Mutating a nanobody against a cytochrome c

Target, cytochrome c from Nitratiruptor: MQIEMQKFAAGMELMQKGILYNCKECLDDGADRILKNIKVLEKVDVKHFLPESQKYAYKFAQKTAKLIEMYAKDAKEAFAKGNMEDVMNDHAQLLRQCNSCHMRIRGW

Starting nanobody: DVQLQASGGGSVQAGGSLRLSCVASQNISSSNVMGWYRQVPGSQRERVALIFKDVSSYAGSVEGRFTISRDNAKNSIYLQMNNLKPEDSAVYYCRAYISEYYWGQGTQVTVSS

Predicted starting complex, target first:
């Protein structure tokens, strides 16, 4: 769990560098790391990290993972087309989703 | 290559409802990220809603009032707009990423007080 959050943070930093330096490779690499990591979390039994009695929290975690996937995919597409406003919005939403998940799961 | 045809705009009084439709000329799937944007003259186009698989997100100014939905069998997405306000007046555009990035032609929404 903690290592997976560190991988999210590294992806977010690379995406930020992509935005600040107009670096497509940086943005794509950052987004791809996030996408790979979220697919791992989708395969890992998320309820393993949550008490059985917290089914709402399990559904929240699943929704959050799908939103992260959506924003990361959209950021790559938007960057490729030069739509930097959408890239910045997607990056901000990724940070929001990561922070919400971290606060719920704890340790951040 | 891919055409997106938006429709359903019009004039309505504040508090009213409209439903926008956007039909794609190619098949769409849940793995496509699609959305609605709006623009008033002199401003940048702003994101209103996105949909991907069974999740959606909204701009704060429309959350609770607007609902984006998808019907893959009809190659369509929709925007149900309830409790409309004058500040919702804009040209609304649909957007899809299928194999490339596509925009629809806009449809005008005018909300009078």
């Amino acid at each position: 769990m903690q290592i997976e959050m560190q991988k999210f943070a590294a992806g977010m930093e690379l995406m930020q560098k992509g935005i600040l330096y107009n670096c497509k490779e940086c943005l794509d690499d950052g987004a791809d790391r996030i996408l790979k990591n979220i697919k791992v979390l989708e395969k890992v039994d998320v309820k393993h990290f949550l008490p059985e009695s917290q089914k709402y929290a399990y559904k929240f975690a699943q929704k959050t993972a799908k939103l992260i996937e959506m924003y990361a995919k959209d950021a790559k597409e938007a960057f490729a087309k030069g739509n930097m406003e959408d890239v910045m919005n997607d990056h901000a939403q990724l940070l929001r989703q990561c922070n919400s998940c971290h606060m719920r799961i704890r340790g951040w | 290559d891919v055409q997106l045809q938006a429709s359903g705009g019009g004039s309505v009084q504040a508090g009213g409802s409209l439903r926008l439709s956007c039909v794609a000329s190619q098949n769409i799937s849940s793995s496509n990220v699609m959305g609605w944007y709006r623009q008033v003259p002199g401003s940048q186009r702003e994101r209103v809603a996105l949909i991907f698989k069974d999740v959606s997100s909204y701009a704060g100014s429309v959350e609770g009032r607007f609902t984006i939905s998808r019907d893959n069998a009809k190659n369509s997405i929709y925007l149900q707009m309830n409790n409309l306000k004058p500040e919702d007046s804009a040209v609304y555009y649909c957007r899809a990423y299928i194999s490339e990035y596509y925009w629809g032609q806009g449809t005008q929404v005018t909300v009078s007080s």

The site was a helical surface running from target Lys63 to Asp90, where acidic residues and lysines surround Leu67, Met70, Tyr71 and Ala78. Numbering is sequential along each chain and follows no antibody scheme. All structures and effects of mutations were computed, and none was measured. Each variant was built on, and compared with, the best design so far, called the template.

The starting binder could not be placed reliably on the target, so its contacts were unknown. The first variant changed Asp54 to Glu in CDR2 and Arg95 to Phe in CDR3. The pair was predicted to hinder binding. The placement remained uncertain, leaving no contacts to explain why.

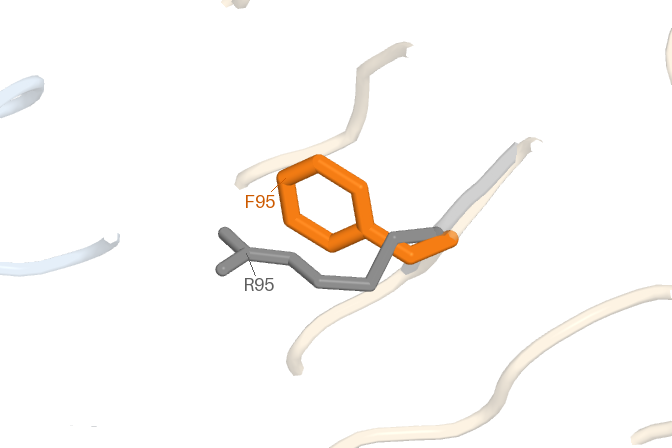
Arg95 to Phe, with the old binder laid onto the new pose and no target residue near enough to draw; close-ups show old side chains in gray, new ones in orange and target residues in blue. Here and below, any dashes link polar atoms that lie close in one sampled model; a bond that most other predictions lack is treated as absent in the text.

Next came Phe52 to Tyr, in CDR2 of the same starting binder. This raised predicted affinity greatly, and the variant became the template. The binder now had a defined pose, with Tyr52 lying against target Glu69, Met70 and Lys73 and hydrogen bonding to Glu69. The added hydroxyl probably anchored the ring at the polar edge of this patch.

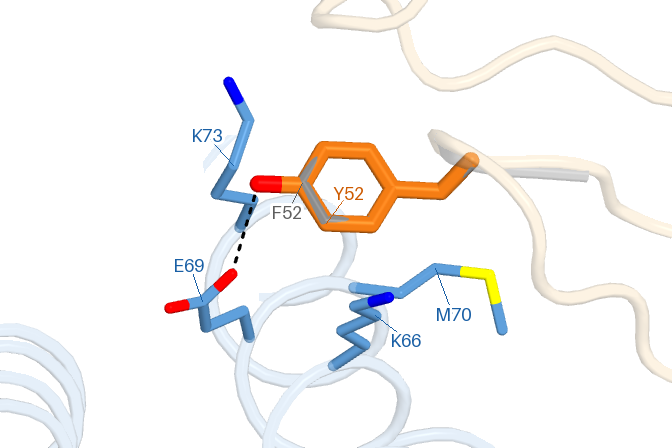
Phe52 to Tyr, with target Lys66, Glu69, Met70 and Lys73.

Lys53 to Asp was paired with Tyr101 to Ile. The CDR2 lysine had formed a salt bridge with target Glu69, while the CDR3 tyrosine touched target Glu77 and Lys81 and hydrogen bonded to Asn83. Binding was expected to decrease sharply. No reliable pose survived. Placing an acid opposite Glu69 was a plausible cause, though the mutations were not separated.

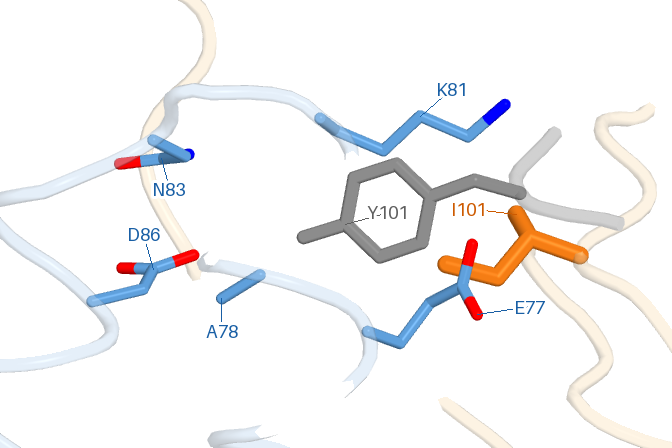
Tyr101 to Ile, near target Glu77, Lys81 and Asn83.

Ser31 to Asp and Tyr97 to Ser altered a CDR1 residue that grazed target Lys73 and a CDR3 ring resting on target Glu77. The model expected binding to rise, and both were kept. Asp31 remained peripheral, Ser97 hydrogen bonded to Glu77, and binder Tyr101 gained contact with target Ala78. A smaller residue at 97 may have let CDR3 settle closer.

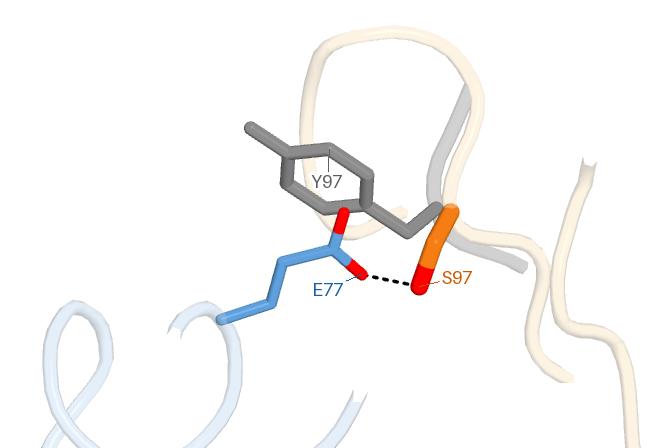
Tyr97 to Ser, beside target Glu77.

Ser56 to Thr and Ser57 to Glu replaced CDR2 residues that respectively brushed target Leu67 and hydrogen bonded to target Tyr71. Together they were predicted to hinder binding severely. Both contacts persisted, but binder Val55 left target Lys63, and framework Arg47 lost its salt bridge to target Asp86. The larger side chains may have shifted the binder.

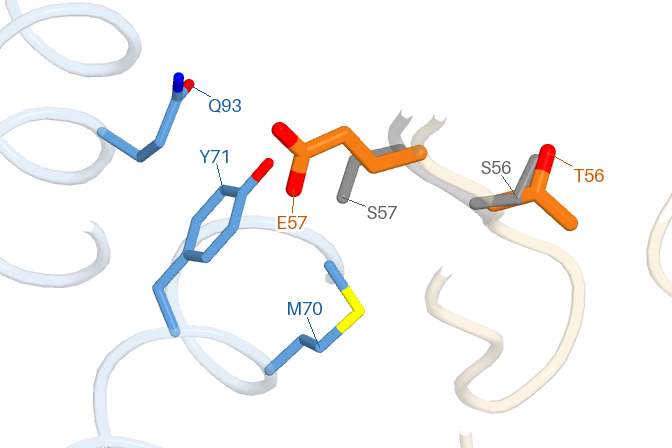
Ser57 to Glu and Ser56 to Thr, with target Met70, Tyr71 and Gln93.

Val33 to Ile came with Tyr101 to Leu. The CDR1 valine sat against target Met70, Lys73 and Asp74; the tyrosine by then hydrogen bonded to target Asp74 and touched Glu77, Ala78 and Lys81. Predicted affinity increased, making this the template. Ile33 kept the same partners, Leu101 retained Glu77 and Lys81, and binder Tyr52 added a hydrogen bond to target Lys73. Isoleucine perhaps filled its space better, and the hydroxyl at 101 appeared dispensable.

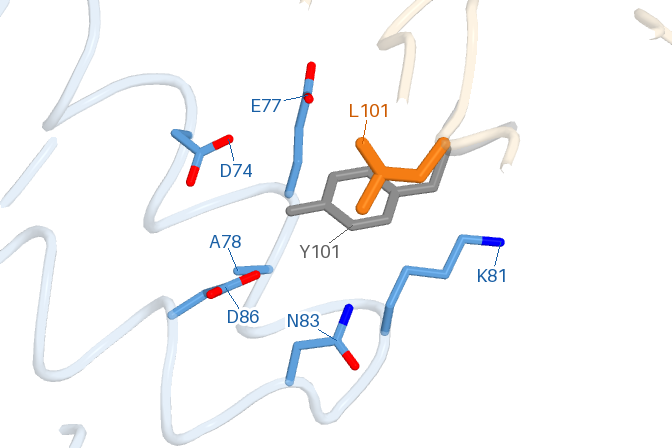
Tyr101 to Leu, near target Asp74, Glu77, Ala78 and Lys81.

Tyr52 to Ala and Leu101 to Asp replaced the ring bonded to target Glu69 and Lys73 and the leucine lying on target Glu77 and Lys81. Binding was expected to drop far below the template's. The pose became uncertain. Either losing the ring or bringing an acid close to Glu77 could have been responsible.

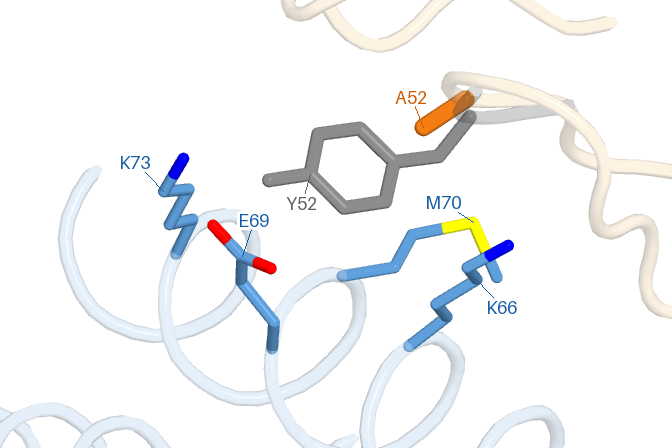
Tyr52 to Ala, with target Lys66, Glu69, Met70 and Lys73.

Asp54 to Leu changed a residue that lay against target Lys66 and formed a salt bridge with it. The model expected binding to fall. Leu54 found no stable partner, although binder Lys53 now touched Lys66. This single mutation suggested that the charge pair was useful and that nonpolar bulk could not replace it.

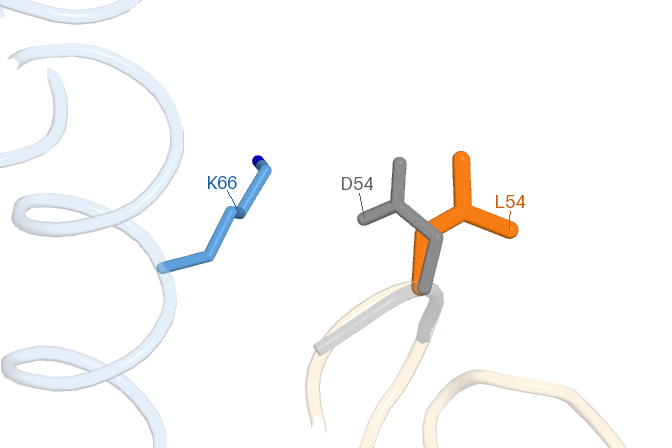
Asp54 to Leu, near target Lys66.

Tyr52 to Arg and Asp54 to Gly revisited the ring on target Glu69, Met70 and Lys73 and the acid paired with target Lys66. The combination was predicted to hinder binding. Arg52 formed a salt bridge with Glu69 but brought its positive charge close to Lys73, probably offsetting the benefit. Gly54 made no lasting contact, and binder Glu100 lost its salt bridge to target Lys81.

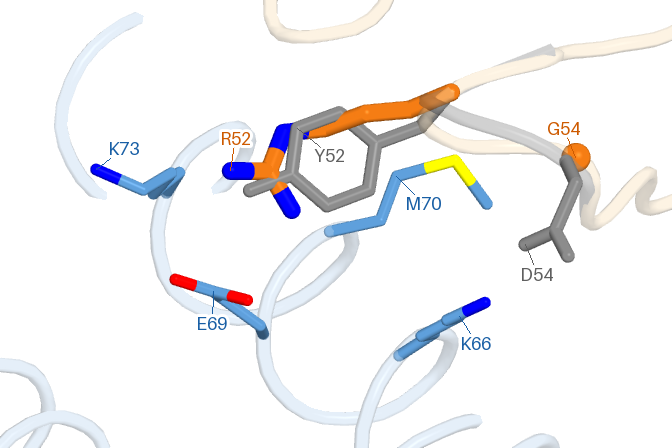
Tyr52 to Arg and Asp54 to Gly, with target Lys66, Glu69, Met70 and Lys73.

Leu50 to Asn and Tyr52 to Phe involved a CDR2 leucine resting on target Met70 and the hydroxyl bonded to target Glu69 and Lys73. They lowered predicted affinity. Phe52 touched target Lys66, Glu69 and Met70 without hydrogen bonding, and framework Tyr37 lost hold of target Asp86. This fitted the earlier value of the hydroxyl, although polar Asn50, still against Met70, may also have contributed.

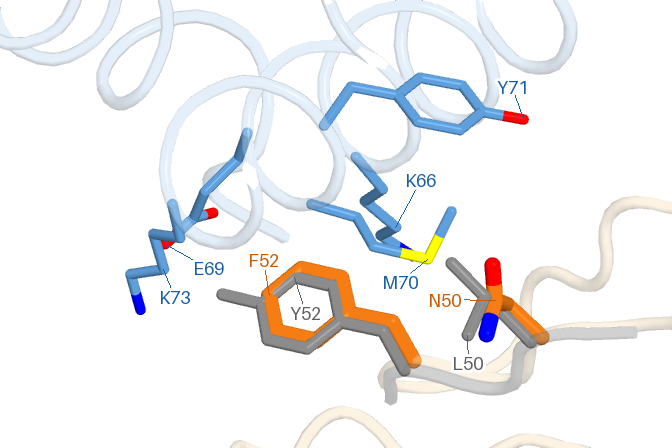
Tyr52 to Phe and Leu50 to Asn, with target Lys66, Glu69, Met70 and Lys73.

Ser97 to Phe and Glu100 to Gln changed CDR3 residues that made a hydrogen bond to target Glu77 and a salt bridge to target Lys81, respectively. Binding was expected to decrease. Phe97 lay against target Lys73 and Glu77, while Gln100 hydrogen bonded to Lys81. The added packing perhaps failed to repay the lost charge pair, or the ring was too bulky.

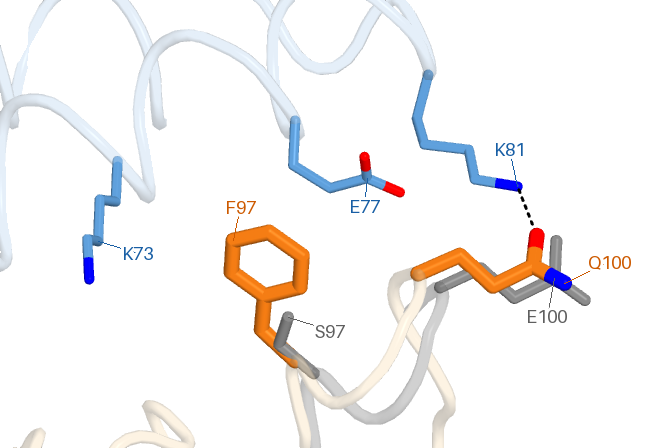
Ser97 to Phe and Glu100 to Gln, with target Lys73, Glu77 and Lys81.

Ser97 to Val was combined with Leu101 to Ile. Both old residues met target Glu77, the serine through a hydrogen bond, and the leucine also touched target Lys81. The model expected binding to rise, and this became the template. Val97 rested on Glu77, Ile101 reached target Ala78 as well as Glu77 and Lys81, and binder Glu100 packed against Lys81. These branched side chains probably fitted the carbon-rich stems of the charged residues. Ile101 being tolerated here also cast more suspicion on Lys53 to Asp in the earlier pairing.

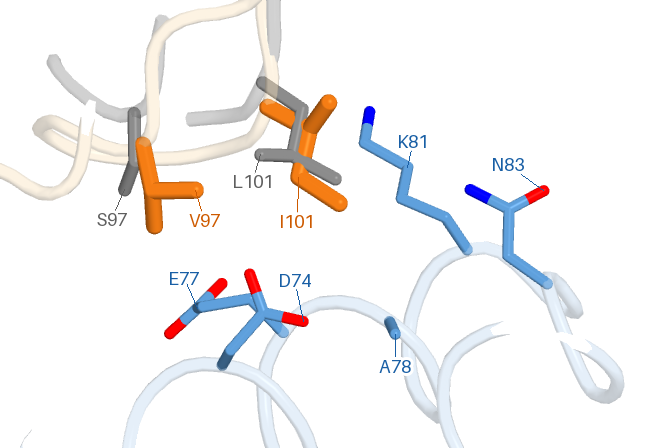
Leu101 to Ile and Ser97 to Val, with target Glu77, Ala78 and Lys81.

Ser56 to Asp and Val97 to Ala altered a glancing contact with target Leu67 and the packing on target Glu77. The pair was predicted to hinder binding. Asp56 remained marginal and Ala97 hardly reached Glu77, suggesting that alanine was too small. Binder Tyr52 also lost its hydrogen bond to target Lys73, and binder Arg95 its salt bridge to target Asp86.

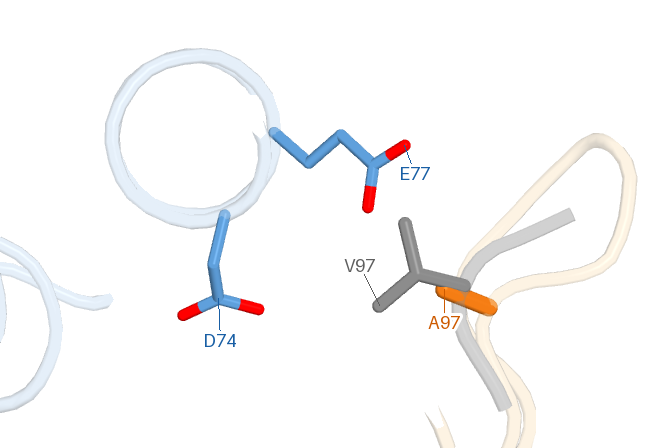
Val97 to Ala, with target Asp74 and Glu77.

Ile33 to His and Ser56 to Leu replaced the residue nestled among target Met70, Lys73 and Asp74 and the serine skimming target Leu67. Predicted affinity fell steeply. With no dependable pose, the cause was unclear, though a polar ring may have fitted poorly at 33.

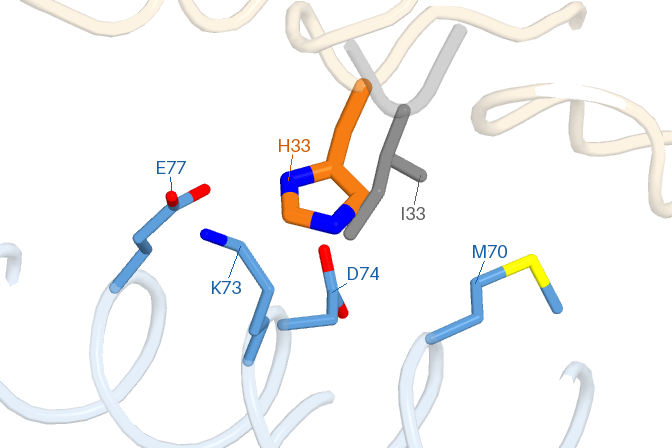
Ile33 to His, near target Met70, Lys73 and Asp74.

Ile33 to Leu and Ile101 to Tyr changed the isoleucine on target Met70, Lys73 and Asp74 and the one on target Glu77, Ala78 and Lys81. Binding was expected to decrease greatly. Leu33 missed Met70, Tyr101 kept only Lys81, and binder Tyr37 and Arg47 lost their polar bonds to target Asp86. Side-chain shape seemed to matter, even for seating the framework.

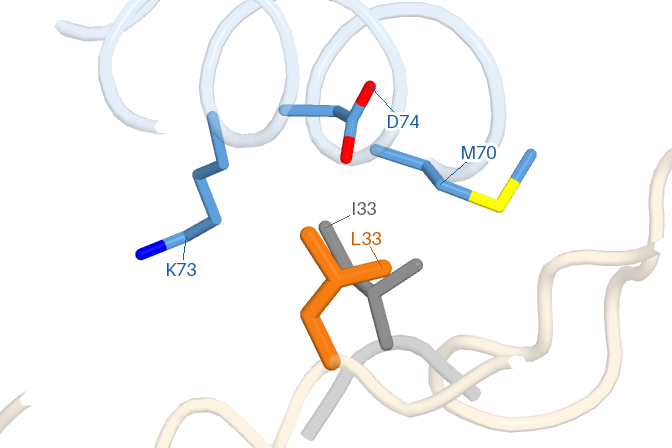
Ile33 to Leu, with target Met70, Lys73 and Asp74.

Leu50 to Ile and Ile101 to Ser modified the contact with target Met70 and the packing across target Glu77, Ala78 and Lys81. The model expected a large fall in binding. Ile50 still touched Met70, and Ser101 hydrogen bonded to Glu77 but reached neither Ala78 nor Lys81. Binder Tyr37 and Arg47 again lost their bonds to target Asp86. New hydrogen bonding apparently could not make up for these losses.

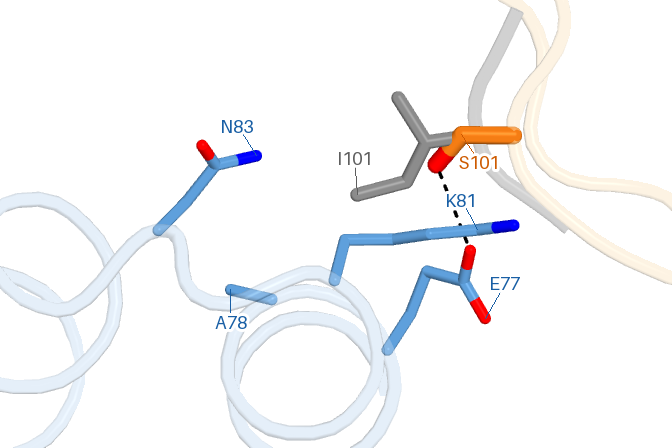
Ile101 to Ser, near target Glu77, Ala78 and Lys81.

The best design carried Ser31 to Asp, Val33 to Ile, Phe52 to Tyr, Tyr97 to Val and Tyr101 to Ile. It had a confidently modelled interface and was predicted to bind far better than the starting nanobody.

Final nanobody: DVQLQASGGGSVQAGGSLRLSCVASQNISSDNIMGWYRQVPGSQRERVALIYKDVSSYAGSVEGRFTISRDNAKNSIYLQMNNLKPEDSAVYYCRAVISEIYWGQGTQVTVSS

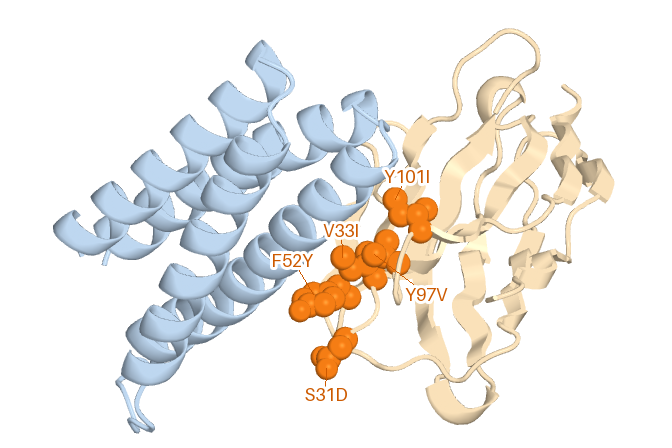
The final complex, with the target in pale blue, the binder in pale orange and side chains that differ from the start as orange spheres.

For this target, the predictions favored close nonpolar packing bordered by matched charges. The clearest preference was binder Tyr52, with its ring on target Met70 and its hydroxyl between Glu69 and Lys73. The best design also placed Ile33 and Leu50 on target Met70, Val55 against target Lys63, Lys66 and Leu67, and compact, branched Val97 and Ile101 along the stretch from target Glu77 to Lys81. Around these, binder Lys53 paired with target Glu69, Asp54 with target Lys66, and Glu100 with target Lys81. Binder Arg47 and Arg95 met the acidic patch at target Asp74 and Asp86, while binder Tyr37 and Ser57 hydrogen bonded to target Asp86 and Tyr71, respectively.

The predictions disfavored removing those charge pairs, replacing Tyr52 or Ile33, enlarging Ser56 or Ser57, putting a ring or alanine at 97, and putting a small polar residue at 101. Only the preferences for Tyr52 and Asp54 rested on single mutations; the rest were inferred from paired changes and modelled contacts.